Nanobody substitutions against a polymerase nucleotidyl transferase domain

The target was a polymerase nucleotidyl transferase domain-containing protein from Pseudomonadota.

Target sequence: MTRSRLLEQLSALRPWLKSQGVTRMAVFGSHARDEAGPKSDIDLLVEFAPGRTPDLFAFAGLKLELERRLGAPVDLFTPNSLHPGLRERIEGSLIDA

Starting nanobody, numbered sequentially rather than by an antibody scheme: QVQLVESGGGSVQAGGSLRLSCAASGVTGLIVQMGWFRQAPGKQREFVAAILWPNGKTYYADSVKGRFTITRDNAKNTMYLQMDSLKPEDTAVYYCNALLLIGDRSLTTYWGQGTQVTVSS

The predicted pose of the binder on its target:
């Protein structure tokens, strides 16, 4: 899936994501660089409104619904789940969706 | 170490049925979810079905809804995919995956090696 196609799909999902407490969503990795191959996962960083952070199973359900709607594997991260070294590498390549 | 092993793939004629299994071994944490993806030659890996492990809620791609049924056996750490009314377009390598909580907050995704499903017209 191209970067442009992914961003269109995520834009269409924004009202639903907002209803789930998501206040910010960004793409990184191969999709952000428009270099995704047949085996590439979609790497998403999400932030939640204060008091809206999901528990583990709600977070997993959000990931599964994204996978169902996008049709592709999704790796879902929050700022707290990023390894410090990975965070530095992706900061300049995040694309807000 | 955690391993996912798919089985049950094979060749059938259109309209036939197959049942895939994915067994998780070496599990040292909590299984959060398991799912199936498929990849046809020259195509991207495609979502098929998934199940949230604690409550059994299921998710299906539109292309398989009504034909495929995902189930789980908690005691065996095993997920199944019953595939009925198979079509040539279902031909692919089927991969299982799992999201596990290891330790307090380490969420890790594991992938199986895949099992071939071939549907002849």
């Amino acid at each position: 899936m191209t970067r442009s196609r992914l961003l269109e799909q995520l834009s269409a999902l924004r009202p639903w994501l907002k209803s789930q407490g998501v206040t910010r969503m960004a793409v990184f990795g191969s999709h952000a660089r428009d270099e995704a191959g047949p085996k590439s996962d979609i790497d998403l960083l999400v932030e939640f409104a204060p008091g809206r952070t999901p528990d583990l199973f709600a977070f997993a359900g959000l990931k599964l619904e994204l996978e169902r709607r996008l049709g592709a594997p999704v790796d879902l991260f929050t700022p707290n789940s990023l390894h410090p070294g990975l965070r530095e590498r992706i900061e300049g390549s995040l694309i807000d969706a | 170490q955690v391993q996912l092993v798919e089985s049950g793939g094979g060749s059938v004629q259109a309209g036939g049925s197959l049942r895939l299994s994915c067994a998780a071994s070496g599990v040292t944490g909590l299984i959060v979810q398991m799912g199936w993806f498929r990849q046809a030659p020259g195509k991207q890996r495609e979502f098929v079905a998934a199940i949230l492990w604690p409550n059994g809620k299921t998710y299906y791609a539109d292309s398989v809804k009504g034909r495929f049924t995902i189930t789980r056996d908690n005691a065996k750490n095993t997920m199944y995919l019953q595939m009925d009314s198979l079509k040539p377009e279902d031909t692919a390598v089927y991969y299982c995956n799992a999201l596990l909580l290891i330790g307090d907050r380490s969420l890790t995704t594991y992938w199986g090696q895949g099992t071939q499903v071939t549907v002849s017209s």

All structures were predicted, and every effect came from comparing those predicted interfaces, not from measurement.

Variant 1. My read on Ile31Leu in CDR1 with Tyr59Trp in CDR2 was a probable gain in predicted affinity. Binder position 31 made no steady contact either way. Tyr59 had packed against target Leu64 and Glu65; the larger tryptophan also reached Gly61 and Arg68 and hydrogen-bonded to Glu65. Elsewhere, binder Leu99 met target Lys63, and binder Thr109 hydrogen-bonded to target Asp75. Broader coverage of the helix may have helped, but neither substitution was isolated. This became the working design.

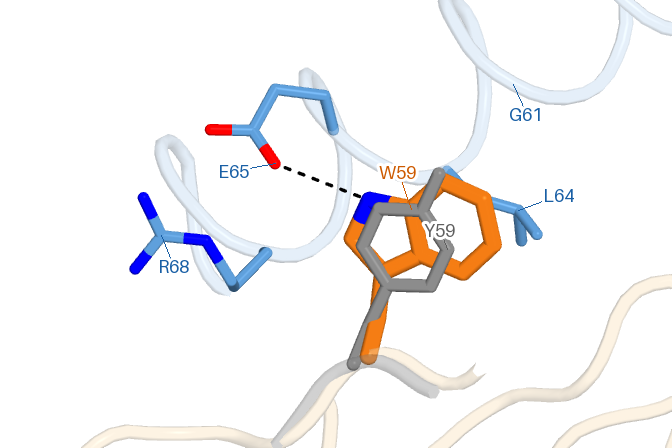
Tyr59Trp beside target Gly61, Leu64, Glu65 and Arg68, with the old side chain gray, the new one orange and target residues blue. These views use one predicted model apiece and draw its polar contacts as dashes; the text counts only contacts that most of the models share.

Variant 2. There was reason to expect that Leu30Phe with Val32Ala, both in CDR1, made binding much weaker. Leu30 had only grazed target Leu56 and Phe57, and phenylalanine settled against Leu56. Val32 had packed on both, whereas alanine held neither. Binder Leu101 picked up target Leu56, but the Thr109 hydrogen bond disappeared. Shortening position 32 plausibly uncovered this hydrophobic patch. Neither substitution was kept.

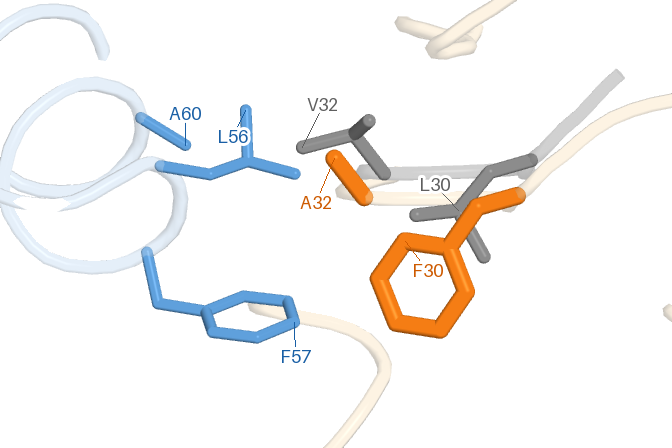
Val32Ala and Leu30Phe near target Leu56, Phe57 and Ala60.

Variant 3. Per the model, Ala50Val with Leu52Pro in CDR2 probably lowered affinity sharply. Ala50 had rested on target Leu64 and Leu52 on target Phe57, but the variant could not be placed reliably. Valine may have crowded a tight spot, or proline may have distorted the backbone. Both were dropped.

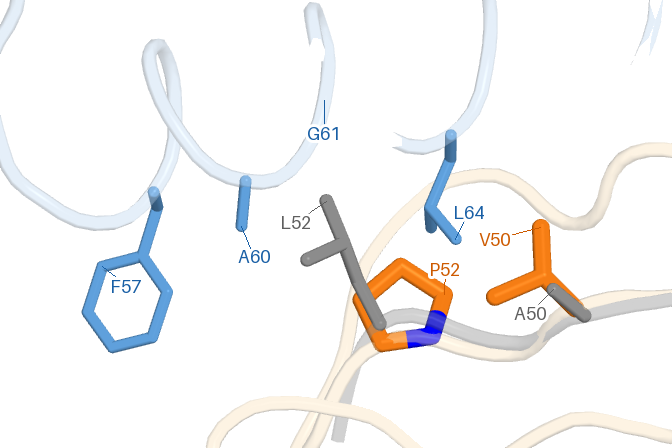
Leu52Pro and Ala50Val, laid onto the earlier design's pose, near target Phe57, Ala60, Gly61 and Leu64.

Variant 4. I read Leu107Val with Thr109Ser in CDR3 as a large loss in predicted affinity. Leu107 had packed against target Leu56 and Phe59, while the shorter valine only brushed Leu56. Serine kept its hydroxyl but not threonine's hydrogen bond to target Asp75. Binder Leu101 gained contact with target Leu56, evidently too little to compensate. The working design stood.

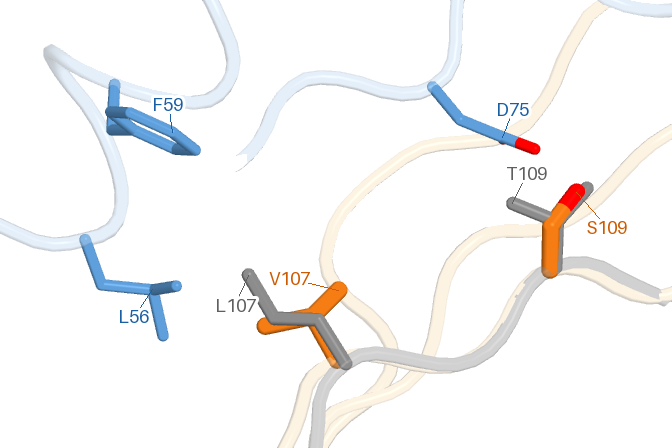
Leu107Val and Thr109Ser near target Leu56, Phe59 and Asp75.

Variant 5. Leu99Trp in CDR3 was expected to make binding weaker. Leucine had packed on target Lys63, and tryptophan added Phe59 and Ala60, so the contacts did not explain the loss. The bulky ring may have fitted only with strain. Leu99 stayed.

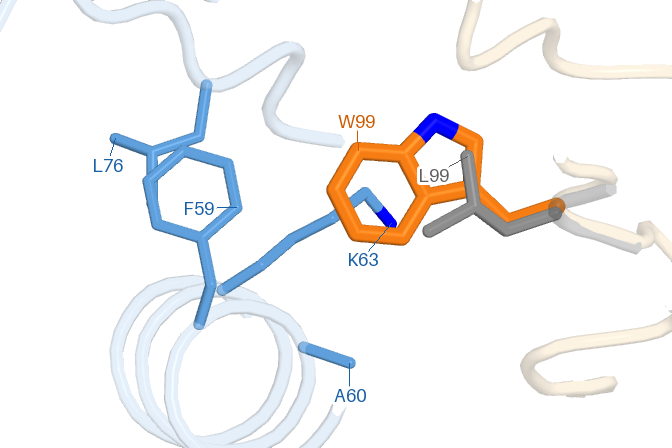
Leu99Trp among target Phe59, Ala60, Lys63 and Leu76.

Variant 6. According to the model, Leu30Trp in CDR1 with Leu107Phe in CDR3 probably cut affinity greatly. Leu30 had lain at the edge of target Leu56 and Phe57, and Leu107 against Leu56 and Phe59. No dependable binding arrangement emerged for the variant. Two larger rings around the same patch may have been too much, and neither was retained.

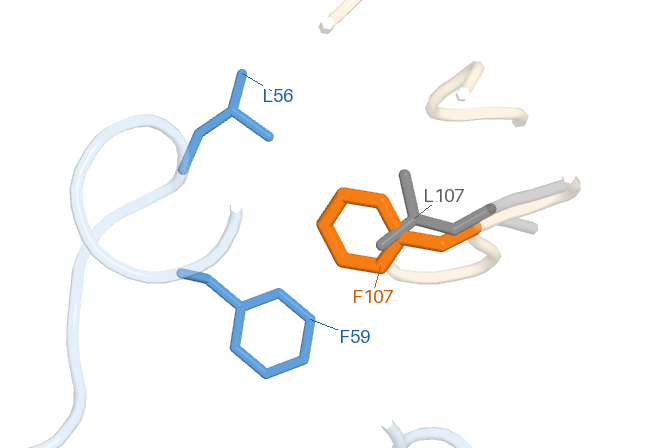
Leu107Phe beside target Leu56 and Phe59.

Variant 7. My read on Leu52Ile with Trp59Tyr in CDR2 was a probable loss in predicted affinity. Leu52 had packed on target Phe57; isoleucine, which branches nearer the backbone, lay against Ala60 and Leu64 instead. Tyrosine kept only target Leu64 from tryptophan's contacts and lost the hydrogen bond to Glu65. Either change could have been responsible, and both were set aside.

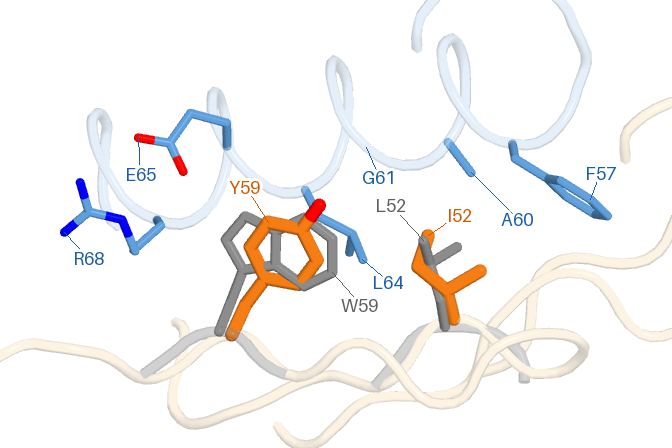
Trp59Tyr and Leu52Ile along target Phe57, Ala60, Gly61, Leu64, Glu65 and Arg68.

Variant 8. There was reason to expect that Pro54Asn in CDR2 made binding stronger. Both side chains packed on target Phe57, so the visible differences lay elsewhere. Binder Leu30 closed onto target Phe57 and binder Leu101 onto target Leu56, while the Leu99 packing and the Thr109 hydrogen bond lapsed. Replacing rigid proline with a small polar residue perhaps let the loops settle better around the hydrophobic patch. Asn54 joined the working design.

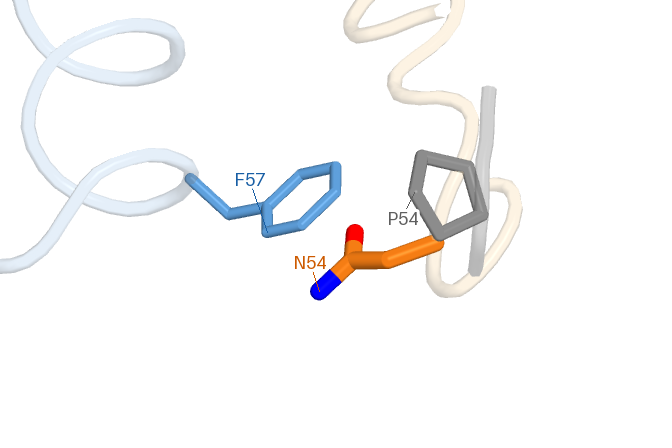
Pro54Asn beside target Phe57.

Variant 9. Per the model, Leu31Ile with Val32Lys in CDR1 probably lowered affinity steeply. Leu31 had just skimmed target Phe57, while Val32 had packed on Leu56 and Phe57. The variant's position on the target was left uncertain. Isoleucine had been tolerated in the starting design, so a charged lysine facing nonpolar residues was the likelier cause. The pair was discarded.

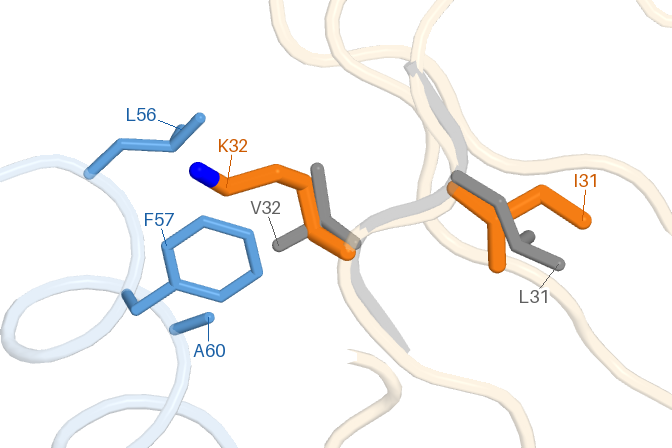
Val32Lys and Leu31Ile, laid onto the earlier design's pose, near target Leu56, Phe57 and Ala60.

Variant 10. I took Val32Ile in CDR1 with Ala50Phe in CDR2 to be a large loss in predicted affinity. Val32 had sat against target Leu56 and Phe57, and Ala50 against target Leu64; the variant gave no trustworthy complex. Isoleucine added only one carbon, whereas phenylalanine added a whole ring. Together with variant 3, this suggested little room at position 50, though that position was never changed alone. Neither was adopted.

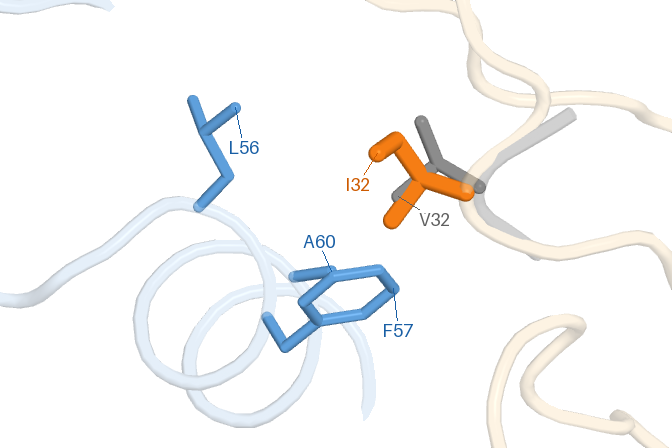
Val32Ile near target Leu56, Phe57 and Ala60.

Variant 11. Leu107Arg in CDR3 was expected to make binding far weaker. Leucine had covered target Leu56 and Phe59, and with arginine the model found no convincing placement. A charge presumably suited that greasy surface poorly. Since the valine and phenylalanine variants had also fared badly, albeit with second substitutions, both size and hydrophobicity seemed to matter. Leu107 remained.

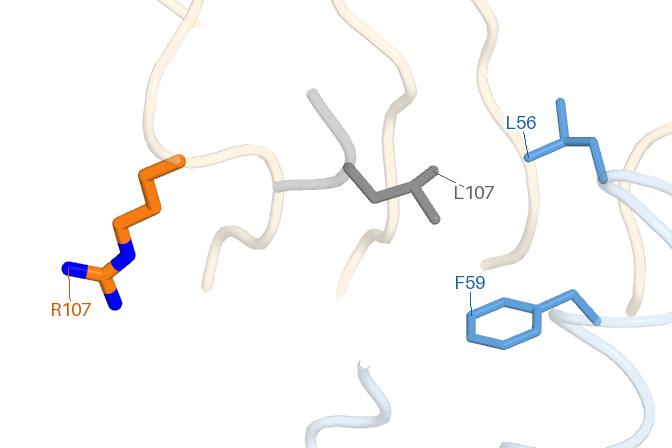
Leu107Arg, laid onto the earlier design's pose, beside target Leu56 and Phe59.

Variant 12. By the model's account, Asn54Arg in CDR2 with Thr109Leu in CDR3 probably reduced affinity severely. Asn54 had packed on target Phe57, and Thr109 had made only glancing contact with target Asp75. The variant did not dock with any certainty. Arginine may have been too long, or leucine too nonpolar beside an aspartate. The working design was unchanged.

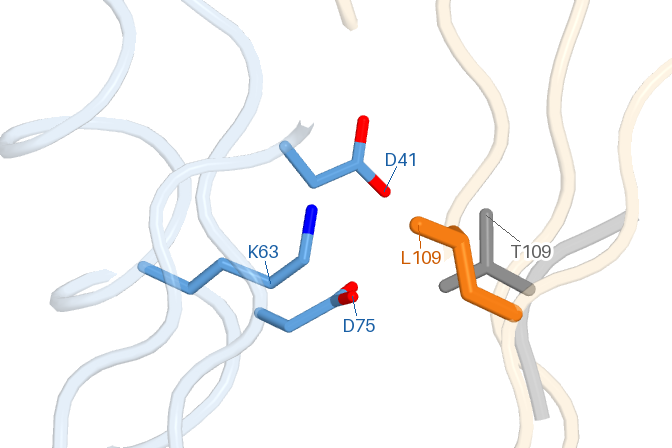
Thr109Leu near target Asp41, Lys63 and Asp75.

Variant 13. My read on Asn54Val in CDR2 with Leu99Arg in CDR3 was a large loss in predicted affinity. Valine kept asparagine's contact with target Phe57. Leu99 had lightly touched target Ala60 and Lys63; arginine formed a salt bridge with Glu67 and a hydrogen bond to the Val74 backbone, but packed against the like-charged Lys63. Meanwhile, binder Leu30, Leu101 and Leu107 lost target Phe57, Leu56 and Phe59, respectively. The new polar bonds apparently did not offset the repulsion and lost packing. Neither substitution was carried forward.

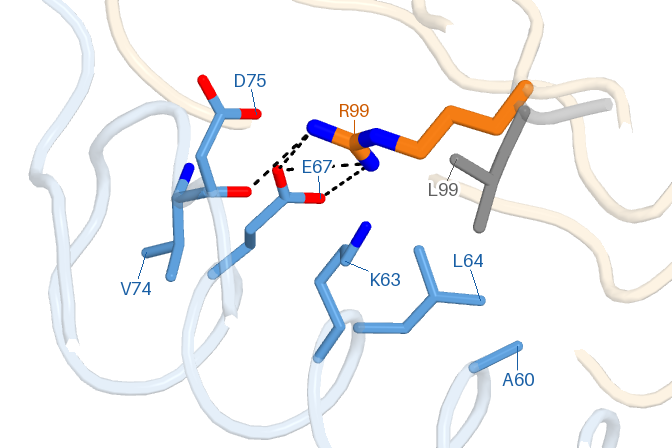
Leu99Arg among target Ala60, Lys63, Leu64, Glu67, Val74 and Asp75.

Variant 14. There was reason to expect that Trp59Tyr in CDR2, on its own, made binding neither stronger nor weaker. Tyrosine packed on target Leu64 and Glu65 but gave up Gly61, Arg68 and the hydrogen bond, while binder Leu52 took over target Gly61. Either ring therefore seemed adequate. This cast doubt on tryptophan's share in variant 1 and pointed to Leu52Ile in variant 7, although position 54 had since changed. Trp59 was kept.

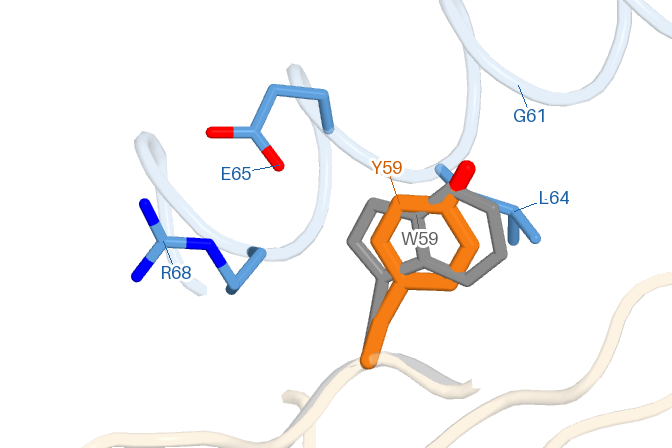
Trp59Tyr beside target Gly61, Leu64, Glu65 and Arg68.

Variant 15. Per the model, Gln33Ser in CDR1 with Leu100Ile in CDR3 probably boosted affinity. Gln33 had packed on target Leu64, which serine scarcely reached, and position 100 had no steady contact before or after. Binder Leu99, however, now packed on target Ala60 and Lys63. The smaller serine may have made room, or isoleucine may have reshaped CDR3; the two could not be separated. Both entered the working design.

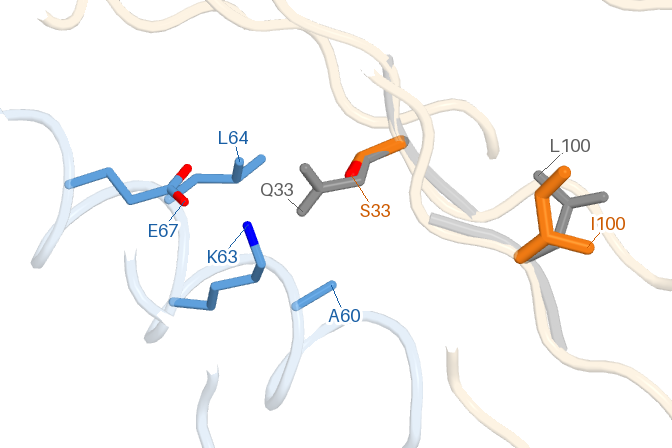
Gln33Ser and Leu100Ile near target Ala60, Lys63, Leu64 and Glu67.

Variant 16. I read Asn54Trp in CDR2 as a large loss in predicted affinity. Tryptophan still packed on target Phe57, but binder Leu30 and Val32 both lost that residue, and binder Leu99 lost target Ala60. Binder Lys65 also came near the like-charged target Arg68. The big ring seemingly displaced its neighbors, so Asn54 stayed.

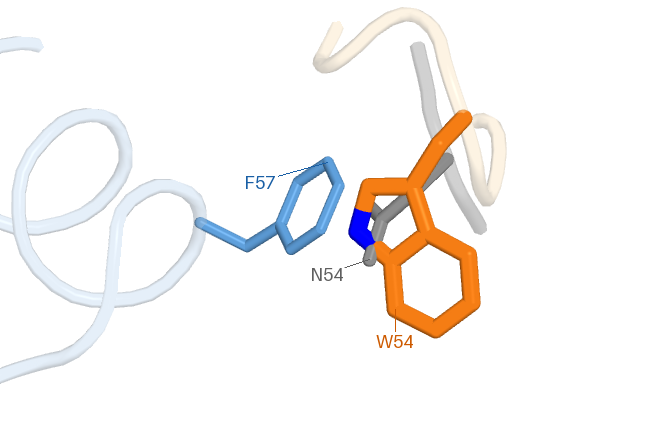
Asn54Trp beside target Phe57.

The best design overall was variant 15, carrying Ile31Leu, Gln33Ser, Pro54Asn, Tyr59Trp and Leu100Ile. It was predicted to bind far better than the starting nanobody, with a confidently modelled interface.

Final sequence: QVQLVESGGGSVQAGGSLRLSCAASGVTGLLVSMGWFRQAPGKQREFVAAILWNNGKTWYADSVKGRFTITRDNAKNTMYLQMDSLKPEDTAVYYCNALILIGDRSLTTYWGQGTQVTVSS

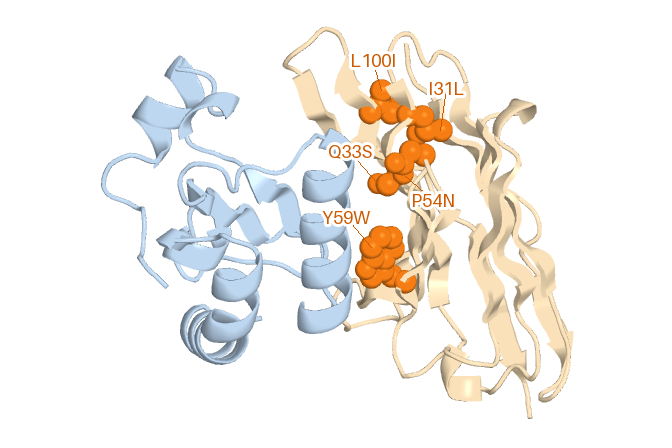
The whole final complex, with the target pale blue, the binder pale orange and side chains that differ from the start as orange spheres.

The predictions favored closely fitted, mostly aliphatic cover for target Leu56, Phe57 and Phe59, supplied by binder Leu30, Val32, Leu52 and Leu107, with the small Asn54 alongside. Farther along the target helix, they favored binder Leu99 against Ala60 and Lys63, a small residue at binder position 50 against Leu64, and tryptophan or tyrosine at binder position 59 over Leu64 and Glu65. Ser33 and Ile100 were favored as a pair.

The framework supplied the rest and was never varied. Its Phe37, Phe47 and Trp111 together covered target Glu67, Arg68 and Gly71 through Pro73, while its Gln44, Arg45 and Phe47 hydrogen-bonded to the target backbone at Met1, Pro38 and Gly71, respectively.

The predictions argued most directly against tryptophan at binder positions 54 and 99 and arginine at 107. Paired substitutions also cautioned against shortening 32 or 107, enlarging 30 or 50, replacing Leu52 or Thr109, and placing a positive charge at 32, 54 or 99. Added contacts were not enough in themselves; the favored designs preserved the packing around target Leu56 and Phe57.